Antibody Fv variants against the RNA-binding protein KhpA

The surface covered by the antibody lay mainly along the β-strands of KhpA, a bacterial RNA-binding protein, and extended onto nearby loops and helices. It combined many acidic side chains with an accessible strand edge and an exposed phenylalanine.

Target sequence: MAVTDAVELIVKMLVKYPEDVGIQVNSFEPEEEDLSQLDISLQVHPDDRGRVIGRRGKTINALRTVIKAAAVKSQQRINIEVLDN

Starting Fv: VH: EVQLVESGAEVKKPGASVKVSCKASGYTFTKYLIHWVRQAPGQRLEWMGWIHPRNGKKKYSQKFQDRVTITRDTSASTAYMELSSLRSEDTAIYYCAREFRQEIIFGGKRTLEYEIYWGQGTLVTVSS VL: QSALTQPASVSGSPGQSITISCTGTSSDVGKLKYVSWFQQHPGKAPKLMLYDVSKRPSGVSSRFSGSKSGNTASLTISGLQAEDEADYYCSSLPSSYIWVFGGGTKLTVL

The two are predicted to dock like this:
């Protein structure tokens, strides 16, 4: 999916250890209702967790904003979280 | 570990209602559908409906839609199934089940993980 | 109503292979796109054995395999063992928003 590809690309560009980036994608697509749901969980190297979140969450919130804007065309509700180690 | 713990066995009279709870732990409750499935003694599995815990959207089986209500409490990570106007043929074990479906992207590979996690079942006996 | 038909029972001897069929109707519900198989021992909740016709969840023995031809899915158990004696259900899982189960097949190991 284009949205998940964008998330993967951006996170890999943010981190020191891009080979440790993992993405878990859970989707729910209702039959007739307008919004599908996409839950994205990010796994990164423990030393990279702070880079992805950023000071006071500014980096992860910027990622959320960009991805949610991109998802308007696909009529998806997006949730993005960073997994604990 | 993922756990779905259902409320205890119940005995009801015809015409009454029953509400079975399903408390989830070990995962993010709002991410995955919860299904309700029943099995009368010696009978096949019967799907009753599902709820999506994040938004409360639900779908009921046509057989049960007039009598079943499925709800959830996200603060308690608990789903509920209520069946009204009970009859003797509603005697069954009632299961909650979490449908786990996700795509994993790691090391240049894309794989699907799929599992159904079941509660232990709740026996509901309807007798006069 | 049932959209998935299974034989009521099958039997086999230890070490043999057996096959359980699951036949759908021509409707969208019976088209078996996302067929799963469940094993159920008496008094226990069902256990997922196969999904997406032929994929095994982690921890399921490779003795369990699946296939589909037309509107018939098949579960094959090779090297049959006594503990394989159980009820087996096929299902079409809810990419269609409706979860449909077959009537179940009782496997007896003789």
């Amino acid at each position: 999916m284009a949205v998940t590809d964008a998330v993967e690309l951006i996170v890999k560009m943010l981190v020191k250890y891009p080979e440790d980036v993992g993405i878990q994608v859970n989707s729910f697509e209702p039959e007739e209702e307008d919004l599908s749901q996409l839950d994205i969980s990010l796994q990164v190297h423990p030393d990279d967790r702070g880079r992805v979140i950023g000071r006071r969450g500014k980096t992860i919130n910027a990622l959320r904003t960009v991805i949610k804007a991109a998802a308007v065309k696909s009529q998806q509700r997006i949730n993005i979280e960073v997994l604990d180690n | 570990e993922v756990q779905l713990v259902e409320s205890g066995a119940e005995v009801k009279k015809p015409g009454a209602s029953v509400k079975v709870s399903c408390k989830a732990s070990g995962y993010t409750f709002t991410k995955y559908l919860i299904h309700w499935v029943r099995q009368a003694p010696g009978q096949r599995l019967e799907w009753m409906g599902w709820i999506h815990p994040r938004n409360g959207k639900k779908k009921y089986s046509q057989k049960f839609q007039d009598r079943v209500t499925i709800t959830r409490d996200t603060s308690a990570s608990t789903a509920y199934m209520e069946l009204s106007s009970l009859r003797s043929e509603d005697t069954a074990i009632y299961y909650c089940a979490r449908e786990f479906r996700q795509e994993i992207i790691f090391g240049g590979k894309r794989t699907l993980e799929y599992e159904i996690y079941w509660g232990q079942g709740t026996l509901v006996t309807v007798s006069s | 109503q049932s959209a998935l038909t299974q034989p009521a029972s099958v039997s086999g001897s230890p070490g043999q292979s057996i096959t359980i069929s699951c036949t759908g109707t021509s409707s969208d519900v019976g088209k078996l796109k996302y067929v799963s198989w469940f094993q159920q021992h008496p008094g226990k909740a069902p256990k997922l054995m196969l999904y997406d016709v032929s994929k095994r969840p982690s921890g399921v023995s490779s003795r369990f395999s699946g296939s589909k031809s037309g509107n018939t899915a098949s579960l094959t158990i090779s090297g049959l063992q006594a503990e394989d004696e159980a009820d087996y259900y096929c299902s079409s899982l809810p990419s269609s928003y409706i979860w449909v189960f077959g009537g179940g097949t009782k496997l007896t190991v003789l």

Residues are numbered sequentially along each chain, not by an antibody scheme. All structures and binding outcomes reported here came from computation, and none was measured.

In the starting model, heavy CDR-H3 formed backbone hydrogen bonds with target I23 and V25. Heavy L33, W50 and H52 and light Y97 gathered around target F28.

Round 1. Heavy G107R replaced a CDR-H3 glycine that had no consistent contact with the target. The change appeared beneficial to predicted binding, and the variant became the current lead. The arginine formed a salt bridge with target D20 and a hydrogen bond to the backbone of target E19, while heavy K31 stopped resting against target D39. A long, positive side chain probably helped by reaching an acidic patch that glycine could not.

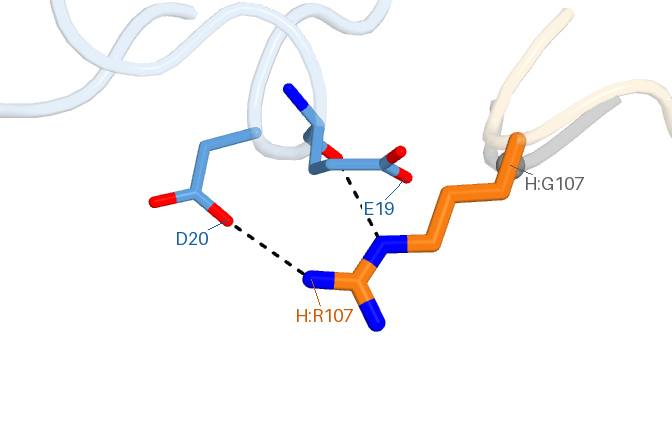
Heavy G107R near target E19 and D20, with the old residue in gray, the new one in orange and target residues in blue. Each close-up shows one of several predicted models, with close polar atoms joined by dashes; some don't hold up in repeat predictions, and the text doesn't count them.

Round 2. Heavy F106T altered the adjacent residue, whose ring lay against target D20 and V21. Predicted affinity showed a steep decline from the current lead, and the change was dropped. Threonine only grazed target V21 and G22, suggesting that a small polar side chain could not supply the broad contact surface of the ring.

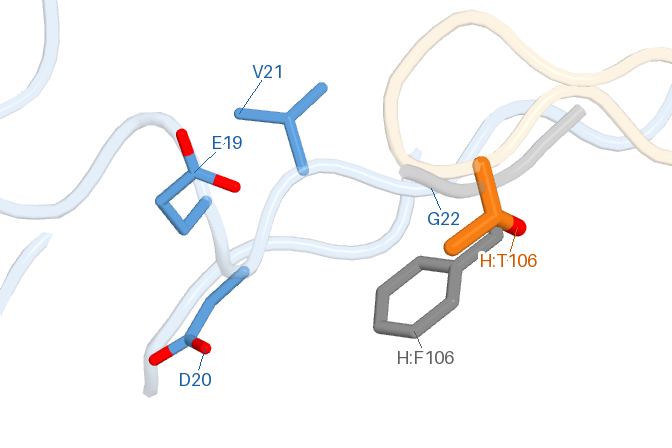
Heavy F106T with target E19, D20, V21 and G22.

Round 3. Heavy R101S shortened a CDR-H3 residue in marginal contact with target V25 and N26. Modelled binding stayed about where it was, and the change was not kept. Residue 101 made a backbone hydrogen bond to target N26, and light Y97 lost its packing against target F28. The arginine side chain apparently contributed little.

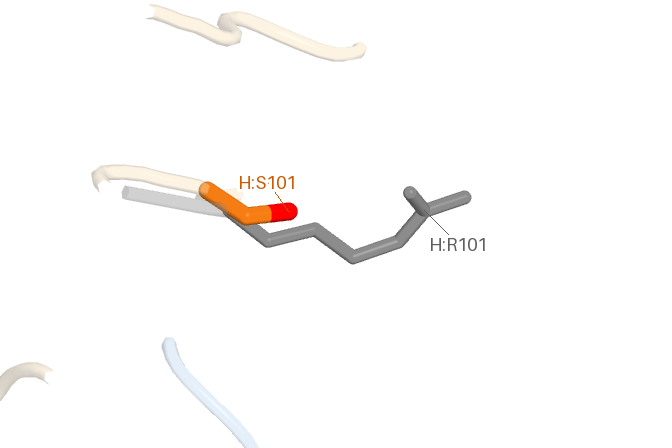
Heavy R101S, with no target residue near enough to be drawn.

Round 4. Heavy R107I replaced the arginine that bonded to target D20 and the backbone of target E19. Binding to the target was predicted to be sharply reduced, so arginine stayed. The complex could not be modelled reliably, leaving the isoleucine's contacts unknown. Loss of the polar bonds probably mattered, but glycine had lacked them too, so a branched hydrophobic residue may also have suited this loop or its acidic surroundings poorly.

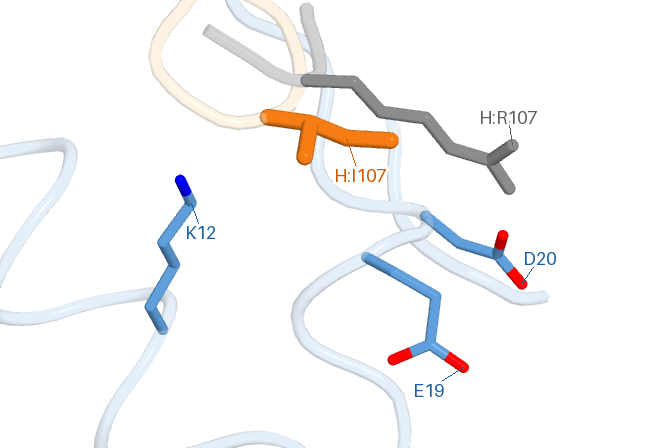
Heavy R107I with target K12, E19 and D20.

Round 5. Heavy I105F enlarged a CDR-H3 residue whose backbone paired with that of target I23. The change appeared inconsequential for predicted binding and was set aside. Phenylalanine kept the pairing and lay against target I23 and V25, but heavy R110 lost its salt bridge to target D5, and light Y97 its packing against target F28. These gains and losses may have cancelled.

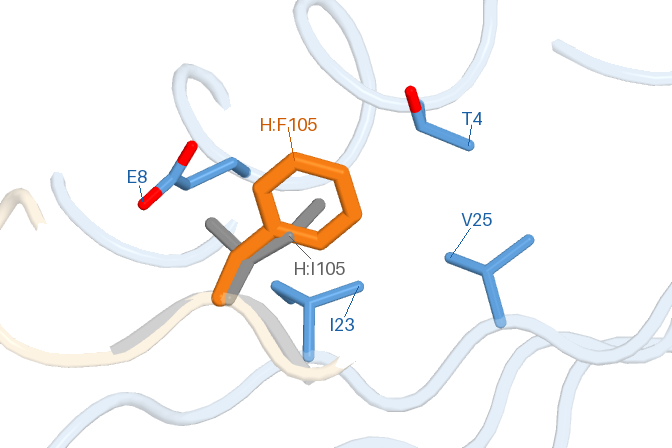
Heavy I105F with target T4, E8, I23 and V25.

Round 6. Heavy K31N, in CDR-H1, replaced a lysine hydrogen-bonded to target S41. Computed affinity showed no real departure from the current lead, which was retained. Asparagine gave up that bond and rested against target D39, apparently exchanging one modest contact for another.

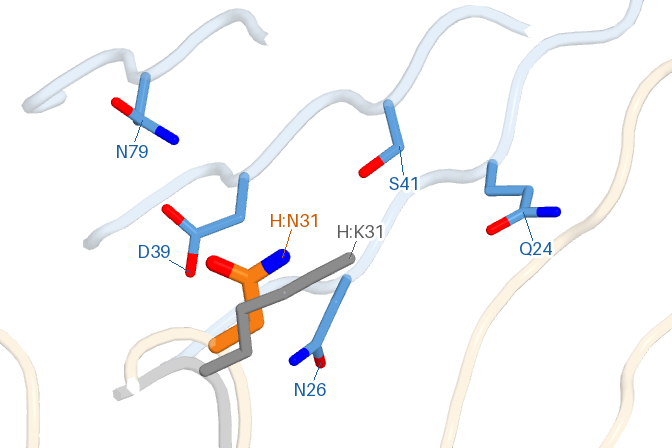
Heavy K31N with target Q24, N26, D39, S41 and N79.

Round 7. Light S96T added a methyl group to a CDR-L3 residue that brushed target E31. Predicted binding held level, and serine was kept. Threonine touched target E31 just as lightly, while heavy K31 regained contact with target D39. The position was probably too peripheral for so small a change to matter.

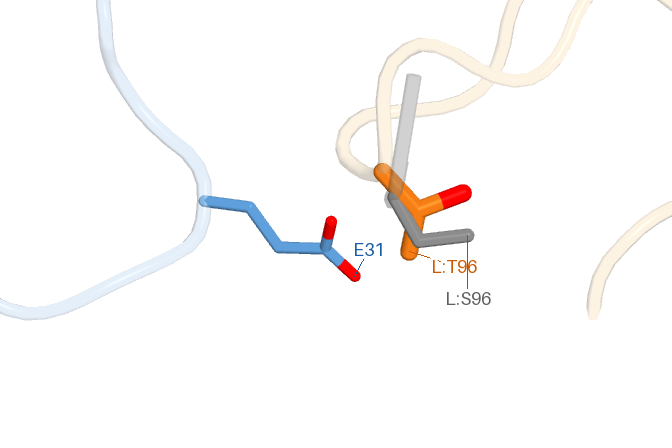
Light S96T with target E31.

Round 8. Heavy N55Y replaced a CDR-H2 asparagine that only just reached target Q37. Binding to the target improved in the prediction, and the change was carried forward. Tyrosine both lay against target Q37 and hydrogen-bonded to it, and heavy K57 gained contact with target F28. A larger ring with a polar tip likely bridged a gap to this polar part of the sheet.

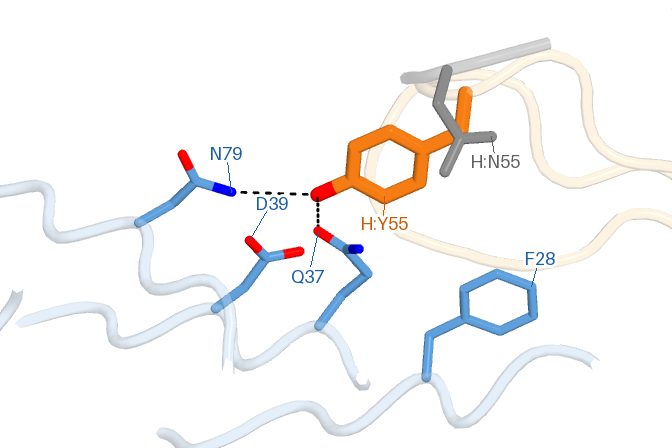
Heavy N55Y with target F28, Q37, D39 and N79.

Round 9. Heavy R54K/F100K changed a CDR-H2 arginine salt-bridged to target D39 and a CDR-H3 phenylalanine with no persistent target contact. The pair appeared beneficial to predicted binding, and both entered the current lead. Heavy K54 paired with target E81 instead, while heavy K100 still made no lasting contact. Heavy K31 gained a hydrogen bond to target Q24, heavy Y55 settled against target D39, and heavy R101 lost its backbone bond to target N26. The rearranged contacts or the added positive charge near an acidic target could have helped, but neither change was tested alone.

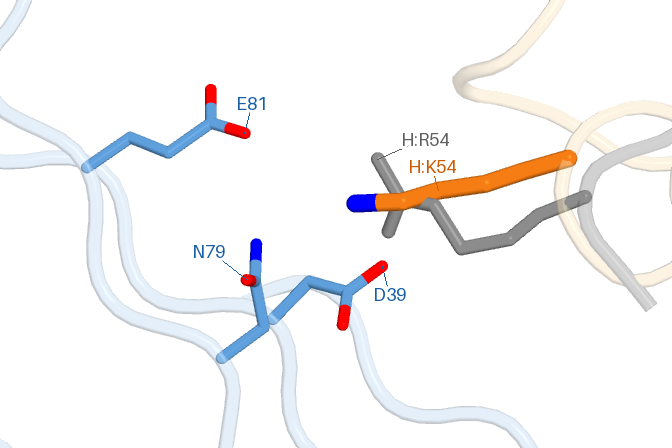
Heavy R54K with target D39, N79 and E81.

Round 10. Light Y97M replaced a CDR-L3 tyrosine that by then only skimmed target E29 and P30. Modelled binding stayed put, and the change was not adopted. Methionine had no stable contact, although heavy R110 gained a hydrogen bond to target T4. The ring seemed dispensable in this lead.

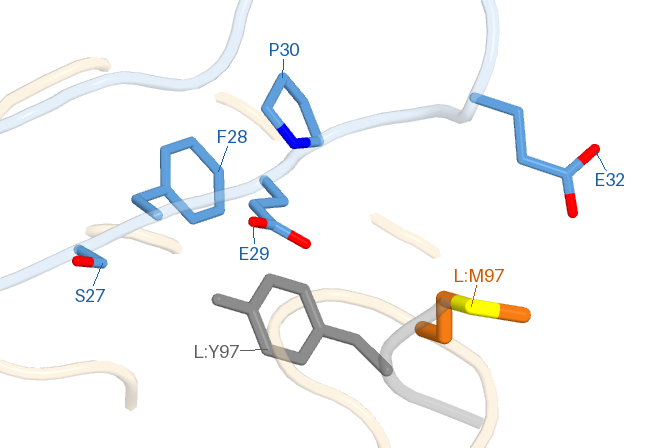
Light Y97M with target S27, F28, E29, P30 and E32.

Round 11. Heavy R110S/light Y97K replaced the CDR-H3 arginine paired with target D5 and the same tyrosine beside target E29 and P30. Predicted affinity was comparable to that of the current lead, and neither change was kept. Serine lost the salt bridge, lysine only grazed target E31, and heavy I105 lost its packing against target I23. The bridge may have been minor, although compensation by the new lysine could not be excluded.

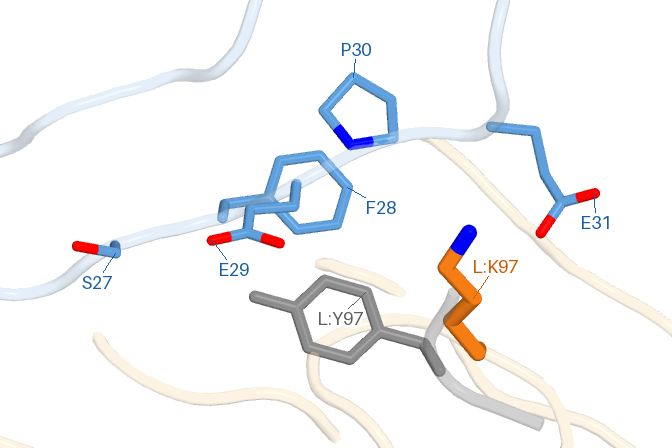
Light Y97K with target S27, F28, E29, P30 and E31.

Round 12. Heavy K57Y replaced a CDR-H2 lysine that lay across target F28 and P30 and formed a salt bridge with target D34. Computed binding to the target was essentially unchanged, and lysine remained. Tyrosine contacted target F28 and E33 and hydrogen-bonded to target R77, which plausibly offset the lost charge pair.

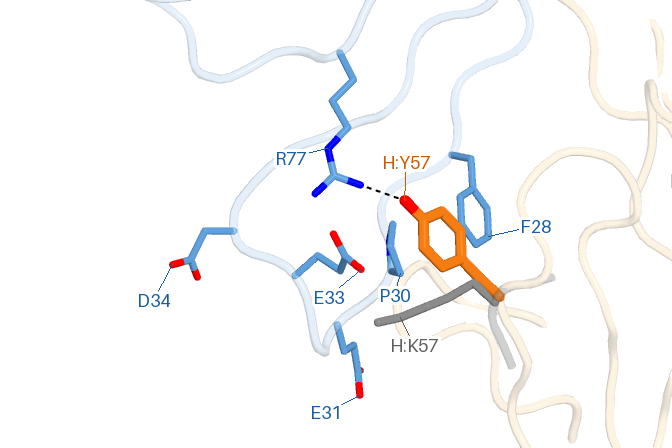
Heavy K57Y with target F28, P30, E31, E33, D34 and R77.

Round 13. Heavy E103Q neutralized a CDR-H3 residue whose backbone paired with that of target V25. The change appeared to have little bearing on predicted binding and was left out. Glutamine preserved the pairing, consistent with a position that acted mainly through its backbone.

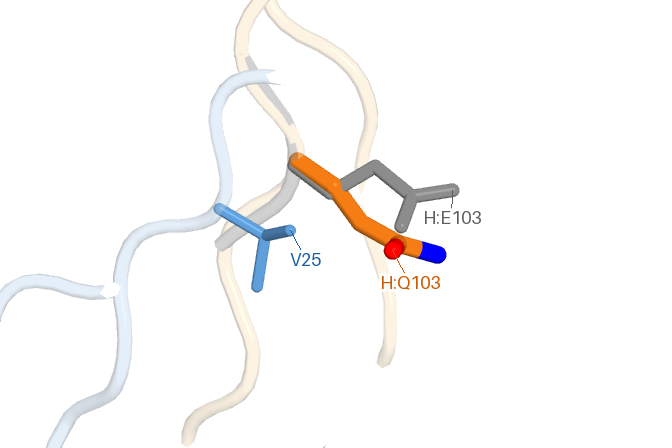
Heavy E103Q with target V25.

Round 14. Heavy L33F/F106N altered a CDR-H1 leucine touching target F28 and the ring covering target D20 and V21. Predicted affinity declined from the current lead, and both changes were discarded. Heavy F33 still met target F28, but heavy N106 scarcely reached target E19 and V21, and heavy R107 lost its bridge to target D20. New hydrogen bonds joined the heavy G108 backbone to target E8 and heavy R110 to target T4. Round 2 made loss of the ring a plausible cause, although the two changes were not separated.

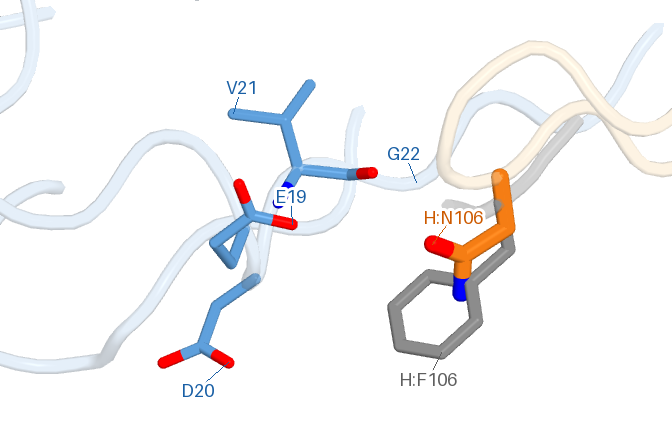
Heavy F106N with target E19, D20, V21 and G22.

Round 15. Heavy W50F shrank a CDR-H2 aromatic residue resting against target F28 and P30. Modelled binding neither rose nor fell appreciably, and tryptophan was retained. Phenylalanine kept only the contact with target F28, which was perhaps the more important one.

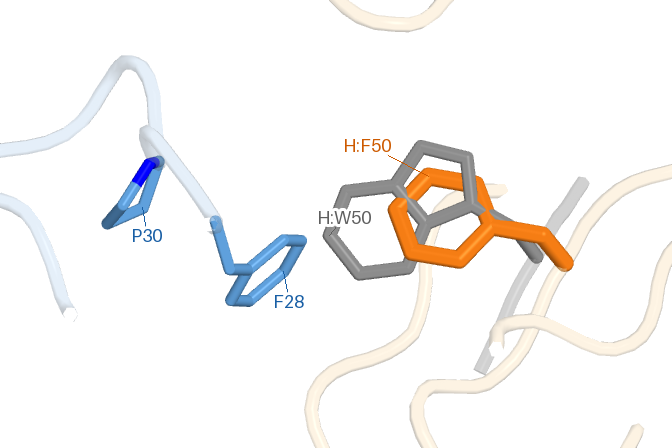
Heavy W50F with target F28 and P30.

The best design overall was the lead from round 9, carrying heavy R54K/N55Y/F100K/G107R and an unchanged light chain. It was predicted to bind far better than the starting Fv, and its interface was modelled with confidence.

Final Fv: VH: EVQLVESGAEVKKPGASVKVSCKASGYTFTKYLIHWVRQAPGQRLEWMGWIHPKYGKKKYSQKFQDRVTITRDTSASTAYMELSSLRSEDTAIYYCAREKRQEIIFRGKRTLEYEIYWGQGTLVTVSS VL: QSALTQPASVSGSPGQSITISCTGTSSDVGKLKYVSWFQQHPGKAPKLMLYDVSKRPSGVSSRFSGSKSGNTASLTISGLQAEDEADYYCSSLPSSYIWVFGGGTKLTVL

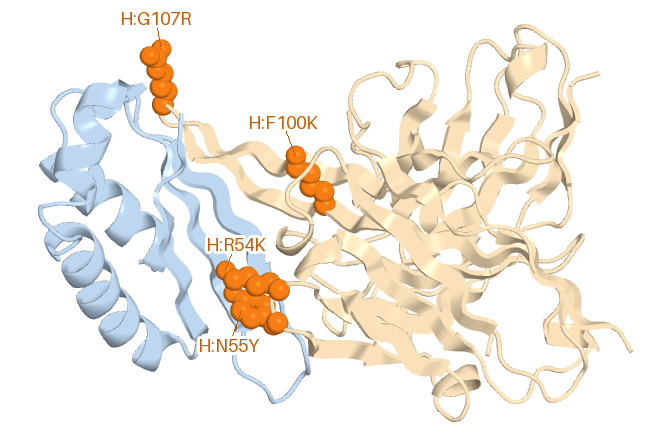
The whole final complex, with the target in pale blue, the binder in pale orange and side chains that differ from the start as orange spheres.

Overall, the predictions favored an interface carried by the heavy chain. Heavy 103 and 105 paired through their backbones with target V25 and I23, and each tolerated the one substitute tried. Beside target E19 to V21, the preference was for an aromatic ring at heavy 106 and a long positive side chain at heavy 107. Heavy L33, W50, H52 and K57 surrounded target F28, with aromatic alternatives accepted at 50 and 57, while heavy Q102, never varied, hydrogen-bonded to target Q24 and N26. The models also favored a hydrogen-bonding aromatic at heavy 55, facing target Q37 and D39, and lysines at heavy 54 and 100 as a pair. Changes at light 96 and 97 offered no predicted gain. The predictions argued against small polar residues at heavy 106 and a branched hydrophobic residue at heavy 107.